Scientist: The site on this target, a DUF7344 domain-containing protein from Haloferax, mixes oily and aromatic side chains with charged ones. How does a small binder cover the first kind while satisfying the second?

The target sequence is MNIFEILLKKLGKLDKNLPVCNPATVSEYYDVLANNRRRQVAIFLAETNQDEVDVERIAEYLNTDGVDRHSARISLIQRHLPRLDSAGVVHYRRSEQTVEPLDGLSELCAAHDAFSRELN

The starting 72-residue minibinder is MPVSKIDVTGMSEEDAAYMRGLLRGAARFLKRDLAEQGLLTPEMERQVDEEYRRAAREFERRLREAARAAAQ

Colleague: We can follow that through single changes, each compared with the baseline, the best design so far. All structures and outcomes here are computed predictions of the interface, not measurements.

Scientist: Binder Gly25, in the first helix, grazes target Phe115, Glu118 and Leu119. What about glycine 25 to serine?

Colleague: Computed binding goes down, and no reliable bound arrangement emerges. There may be too little room here for even a small side chain.

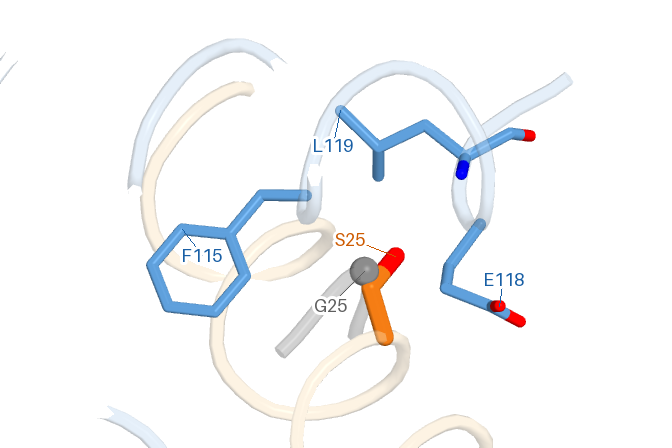
Glycine 25 to serine near target Phe115, Glu118 and Leu119, with the old side chain gray, the new one orange and target residues blue. Dashes in these pictures mark polar contacts in a single prediction; some don't hold up in repeat predictions, and the text doesn't count them.

Scientist: In the same helix, Asp33 has no steady contact with the target. What does aspartate 33 to isoleucine do?

Colleague: It is predicted to be advantageous and becomes the baseline. Ile33 rests against target Leu11 and Leu18, and binder Phe29 picks up target Val20. A hydrocarbon side chain probably suits those leucines better than a carboxylate, which is costly to remove from water.

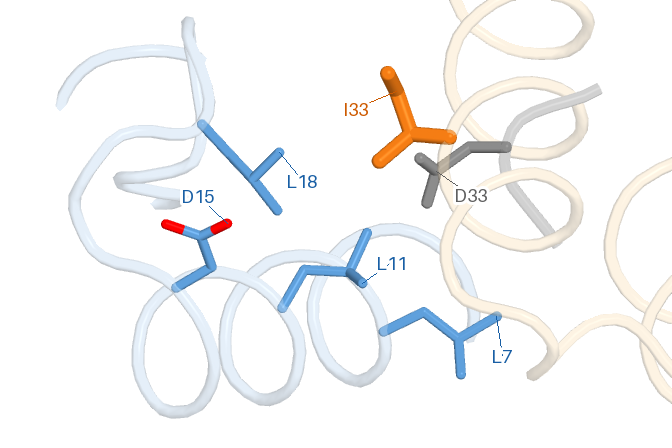
Aspartate 33 to isoleucine, with target Leu7, Leu11, Asp15 and Leu18.

Scientist: Binder Ala67, in the second helix, also lacks a steady partner. And alanine 67 to arginine?

Colleague: That is predicted to be tolerated, with no real gain, so the baseline stands. The arginine finds no partner either.

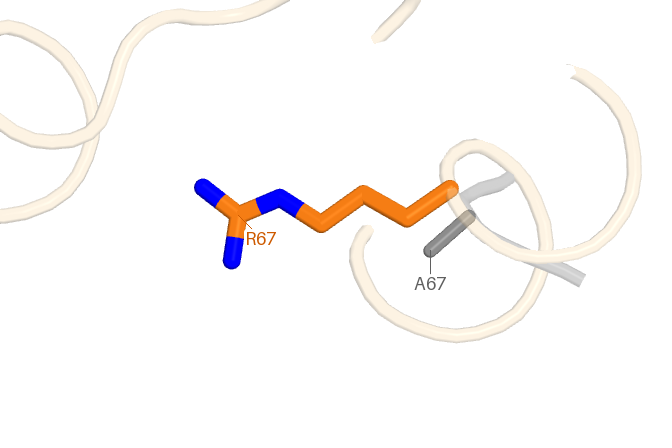
Alanine 67 to arginine, with no target residue near enough to draw.

Scientist: Binder Ala26 lies against target Phe115. How does alanine 26 to isoleucine fare?

Colleague: Computed binding drops, even though Ile26 reaches target Phe4 and Tyr30 as well as Phe115. Binder Phe29 loses target Val20, so the added bulk may disturb the fit nearby.

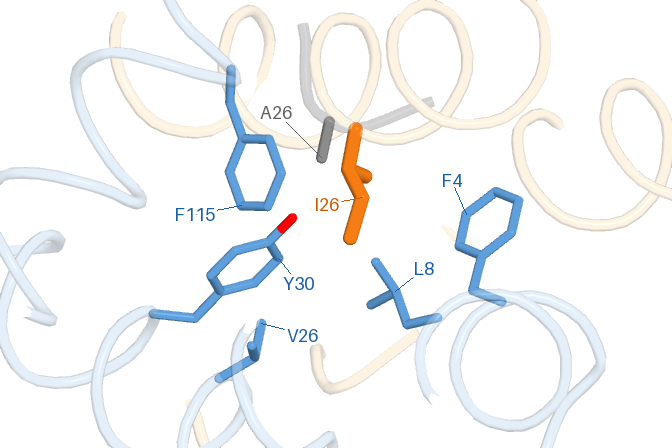
Alanine 26 to isoleucine, with target Phe4, Tyr30 and Phe115.

Scientist: Binder Met19, in the first helix, touches target Tyr30 and Ala34. What follows from methionine 19 to tyrosine?

Colleague: It is predicted to be severely damaging, leaving no trustworthy placement of the binder. A rigid ring may not fit where flexible methionine does.

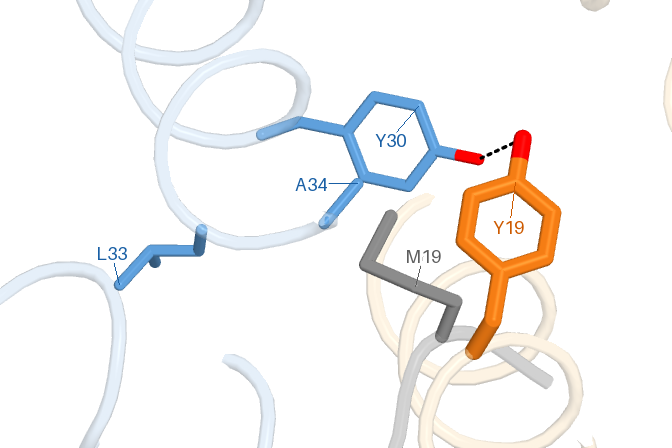
Methionine 19 to tyrosine, with target Tyr30, Leu33 and Ala34.

Scientist: Binder Phe29 meets target Val20, Ala114, Phe115 and Glu118. What about phenylalanine 29 to leucine?

Colleague: Computed binding falls steeply. Leucine keeps the other partners but loses Val20, while binder Leu34 leaves target Leu11 and binder Glu51 loses a hydrogen bond to target Asn2. The ring's breadth and reach seem to matter beyond being hydrophobic.

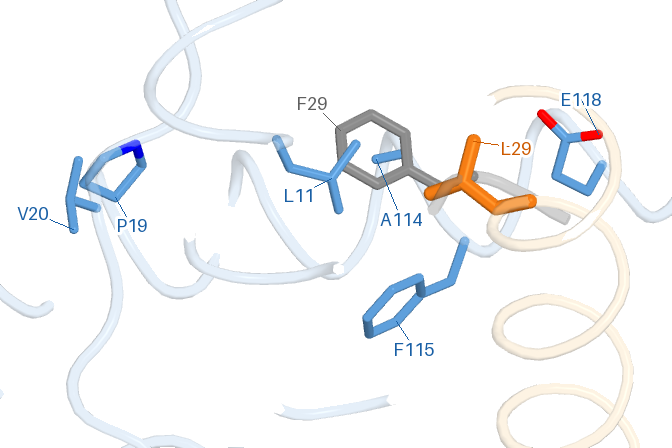
Phenylalanine 29 to leucine, with target Val20, Ala114, Phe115 and Glu118.

Scientist: In the binder's opening loop, Met1 leans on target Phe4. And methionine 1 to valine?

Colleague: The change is predicted to be damaging. Val1 only brushes target Asn2 and Glu5, probably because it is too short to reach the ring, which binder Glu51 now touches.

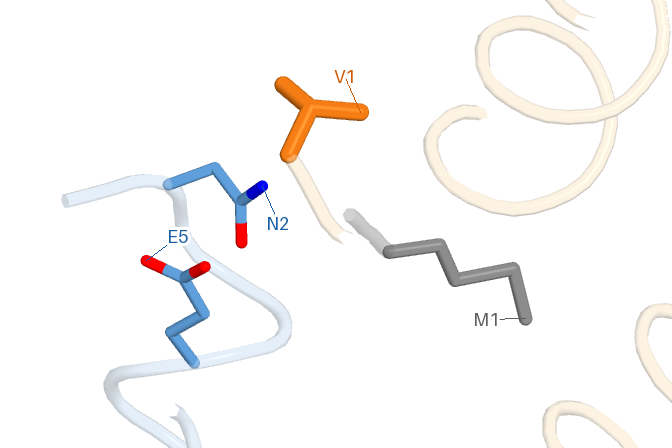
Methionine 1 to valine near target Asn2 and Glu5, with the old binder laid onto the new pose.

Scientist: Next door, binder Pro2 sits against target Ser27 and Tyr30. What happens with proline 2 to asparagine?

Colleague: Computed binding goes up, making this the baseline. The asparagine only skims target Asn2, Glu5, Ser27 and Tyr30, but binder Met1 gains target Tyr30 and binder Lys5 gains target Glu28. Removing proline's backbone constraint may let the loop settle better.

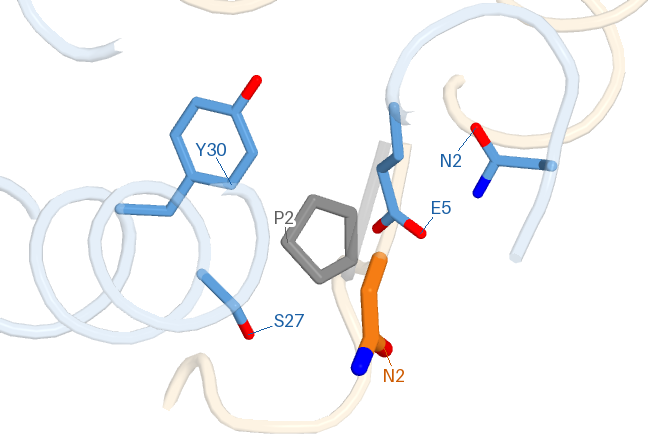
Proline 2 to asparagine, with target Asn2, Glu5, Ser27 and Tyr30.

Scientist: Further along that loop, Ile6 contacts target Tyr30. How about isoleucine 6 to histidine?

Colleague: It is predicted to be highly damaging, and the binder can no longer be placed with confidence. A flat, polar ring is probably a poor substitute for isoleucine's branched hydrocarbon against the tyrosine.

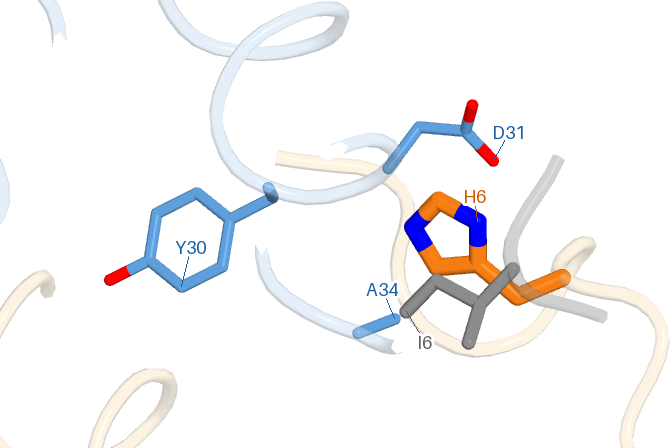
Isoleucine 6 to histidine, with target Tyr30, Asp31 and Ala34.

Scientist: Ala56, in the binder's second helix, makes no lasting target contact. What does alanine 56 to serine do?

Colleague: Computed binding is essentially unchanged, and Ala56 stays. The added hydroxyl does not engage the target.

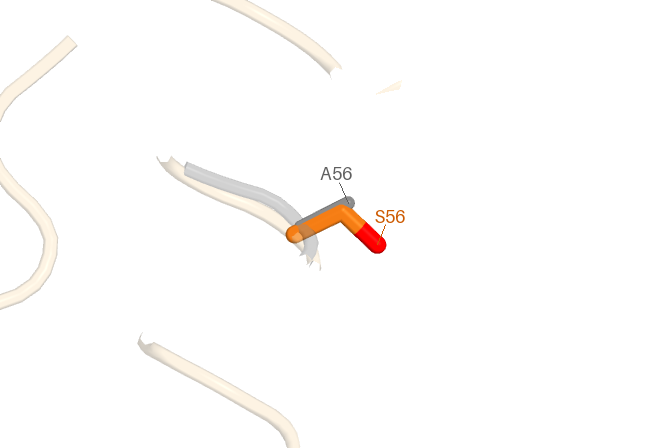
Alanine 56 to serine, with no target residue close enough to show.

Scientist: Arg53 in that helix is also unpaired with the target. And arginine 53 to leucine?

Colleague: It is predicted to be tolerated, though it is not adopted. Leucine makes no steady contact, and the lost charge apparently matters little to the interface.

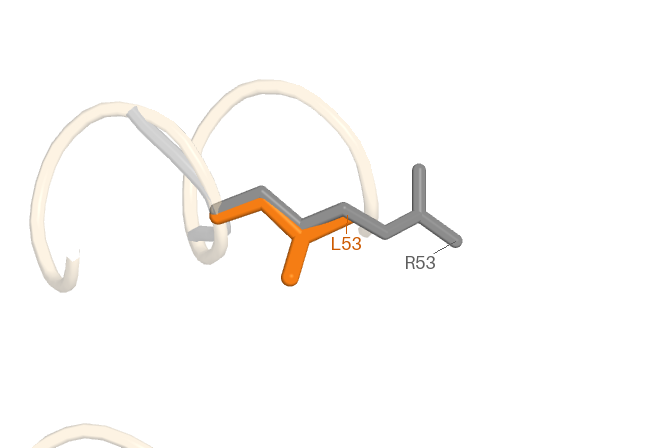
Arginine 53 to leucine, with no target residue within drawing range.

Scientist: Back in the first helix, Lys31 has no steady target partner. What about lysine 31 to isoleucine?

Colleague: Computed binding stays about level, so the baseline holds. Unlike Ile33, this isoleucine meets no target surface, probably because it points elsewhere around the helix.

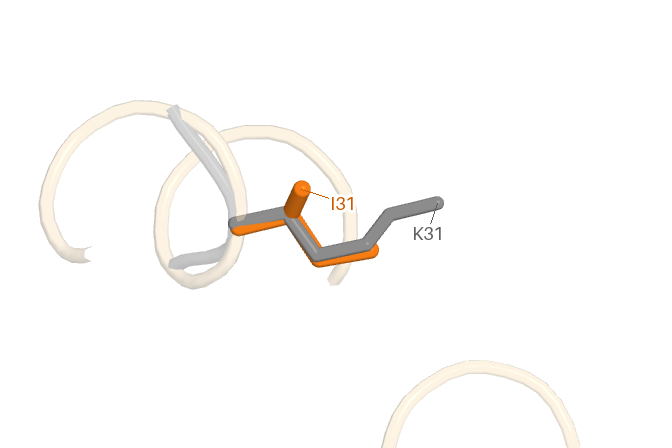
Lysine 31 to isoleucine, with no target residue nearby to draw.

Scientist: Binder Ala27 makes only glancing contact with target Phe4. How does alanine 27 to arginine fare?

Colleague: Computed binding goes down sharply. Arg27 holds no steady target contact, and binder Glu51 moves against target Phe4. A long, charged side chain may upset the local packing, though the contacts don't establish that.

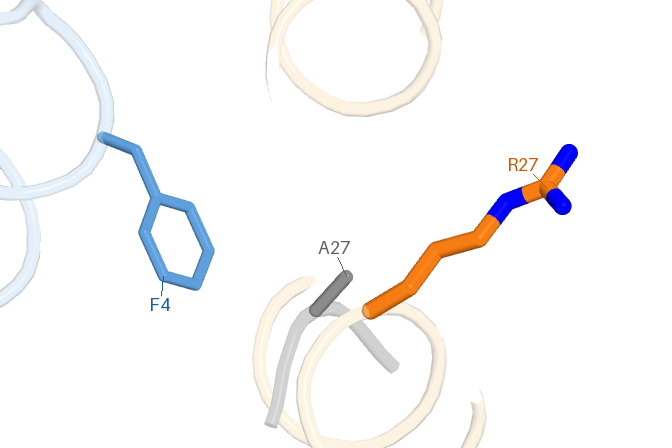
Alanine 27 to arginine, beside target Phe4.

Scientist: And at the same spot near target Phe4, alanine 27 to glycine?

Colleague: That too is predicted to be strongly damaging. Glycine has no steady contact, and the interface shifts: binder Leu23 loses target Tyr30 and binder Leu30 loses target Leu7, while the second helix gains contacts with both Phe4 and Leu7 of the target. Alanine may offer a balance of small size and helix stability that neither replacement has.

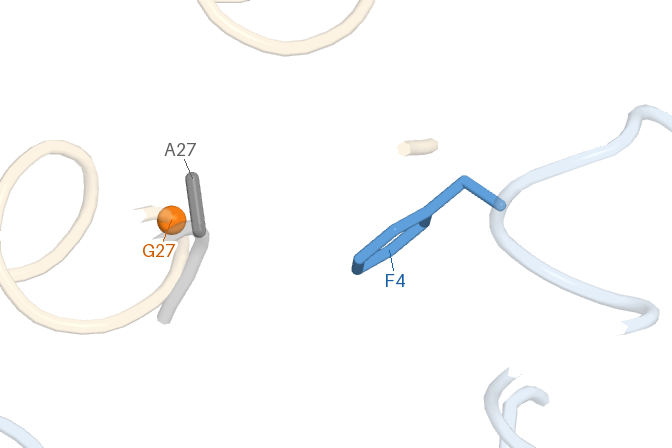
Alanine 27 to glycine, beside target Phe4.

Scientist: Binder Ala26 now touches target Phe4 and Phe115. What about alanine 26 to aspartate?

Colleague: Computed binding declines. Asp26 keeps Phe115 and hydrogen bonds to target Tyr30, but loses Phe4. Burying a charge is likely costly, and since isoleucine also lost ground, this space seems to favor something small and nonpolar.

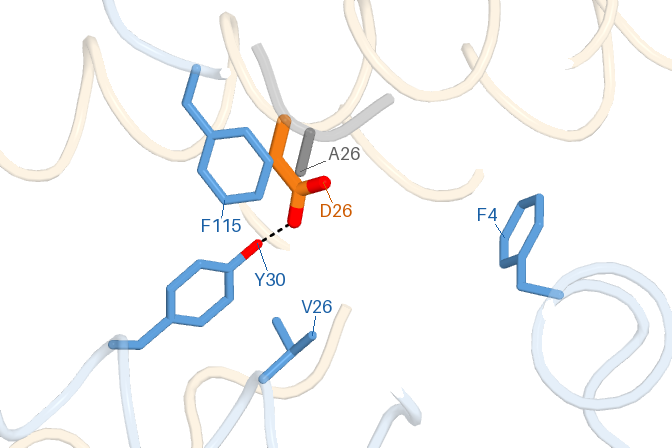
Alanine 26 to aspartate, with target Phe4, Tyr30 and Phe115.

Scientist: Returning to binder Ile6, on target Tyr30, what does isoleucine 6 to leucine do?

Colleague: It is predicted to be damaging, though less so than histidine. Leu6 keeps Tyr30 and adds target Asp31, so the contacts don't explain the loss. Isoleucine's branching close to the backbone may suit this loop.

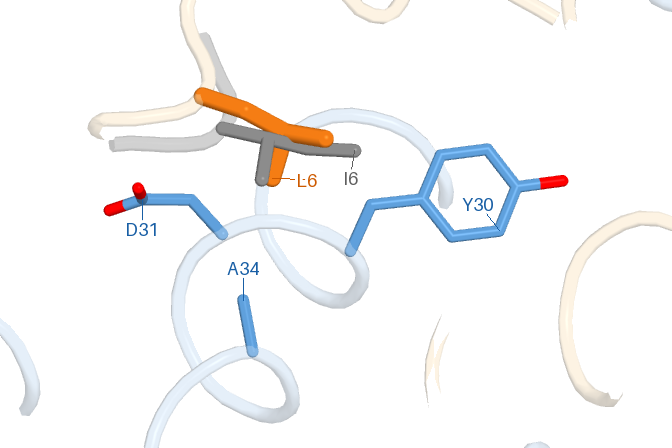
Isoleucine 6 to leucine, with target Tyr30, Asp31 and Ala34.

Scientist: Binder Leu22 nestles against target Leu33 and Phe115. And leucine 22 to serine?

Colleague: There is a large fall in computed binding. Ser22 trades both partners for target Tyr30, binder Met1 loses that tyrosine, and binder Lys5 loses its salt bridge to target Glu28. The small polar side chain probably leaves a hydrophobic hollow unfilled.

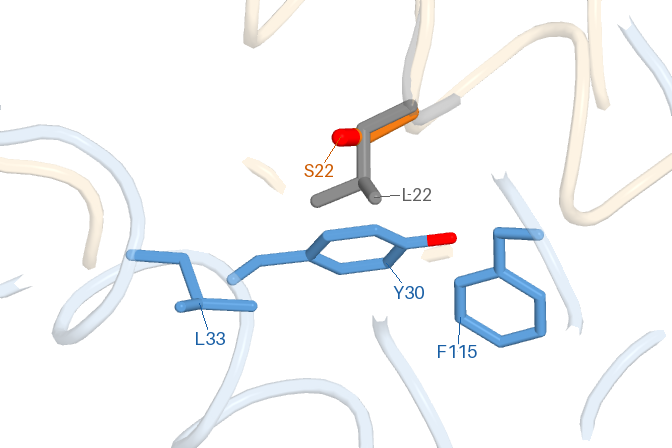
Leucine 22 to serine, with target Tyr30, Leu33 and Phe115.

Scientist: Binder Leu34 rests on target Leu11. How about leucine 34 to glutamine?

Colleague: Computed binding goes down. Gln34 touches target Leu7 instead, as does binder Met44. An amide is presumably a poorer match for this leucine-rich patch.

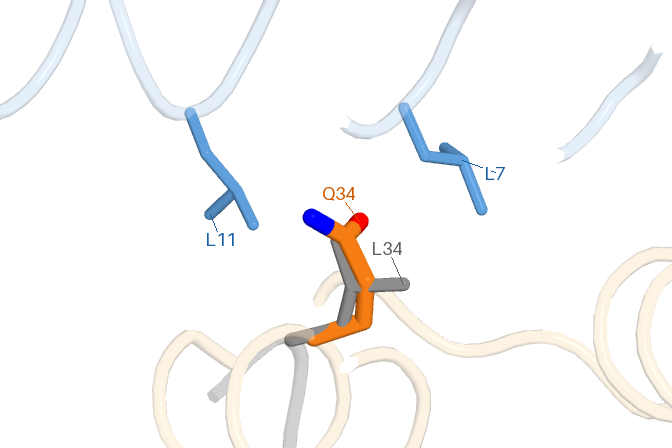
Leucine 34 to glutamine, with target Leu7 and Leu11.

Scientist: Binder Phe29 currently contacts target Pro19, Ala114, Phe115 and Glu118. What follows from phenylalanine 29 to asparagine?

Colleague: The change is predicted to be very damaging. Asn29 retains only Phe115, and binder Arg32 no longer lies against target Glu118. As with leucine, a smaller side chain seems unable to span the surface that the ring covers.

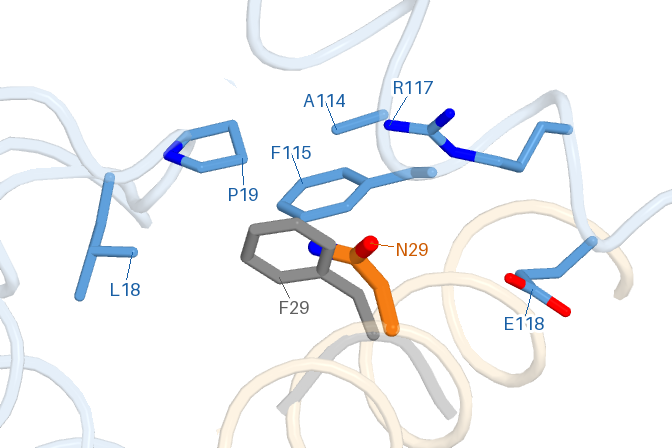
Phenylalanine 29 to asparagine, with target Pro19, Ala114, Phe115 and Glu118.

Scientist: Which design comes out best overall?

Colleague: The one carrying aspartate 33 to isoleucine and proline 2 to asparagine. Its computed binding is far above the start's, with a confidently predicted interface.

Its sequence is MNVSKIDVTGMSEEDAAYMRGLLRGAARFLKRILAEQGLLTPEMERQVDEEYRRAAREFERRLREAARAAAQ

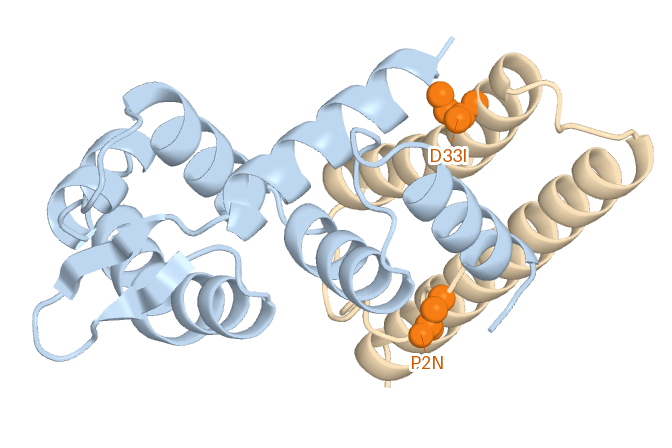
The final complex, with the target pale blue, the binder pale orange and the side chains that differ from the start as orange spheres.

Scientist: So what does this target want from a binder?

Colleague: The predictions favor a closely fitted hydrophobic face on the binder's first helix. That means flexible Met19 on target Tyr30 and Ala34, Leu22 on target Leu33 and Phe115, aromatic Phe29 across target Ala114 and Phe115, and aliphatic Ile33 and Leu34 on target Leu11. Between them, binder Gly25, Ala26 and Ala27 do best left small, with alanine preferred to glycine at 27. In the binder's loop, they favor long Met1 and branched Ile6 against target Tyr30, and asparagine over proline at position 2.

Polar contacts accompany this face: binder Lys5, Asp15 and Arg32 form salt bridges with target Glu28, Arg39 and Glu118 respectively, and binder Tyr18 hydrogen bonds to target His112, though no candidate changes those residues. Binder positions 31, 53, 56 and 67 appear to matter little. The predictions argue against crowding the small positions, shrinking the large anchors, or putting polar groups in place of hydrophobic ones on this face, even when that adds a contact.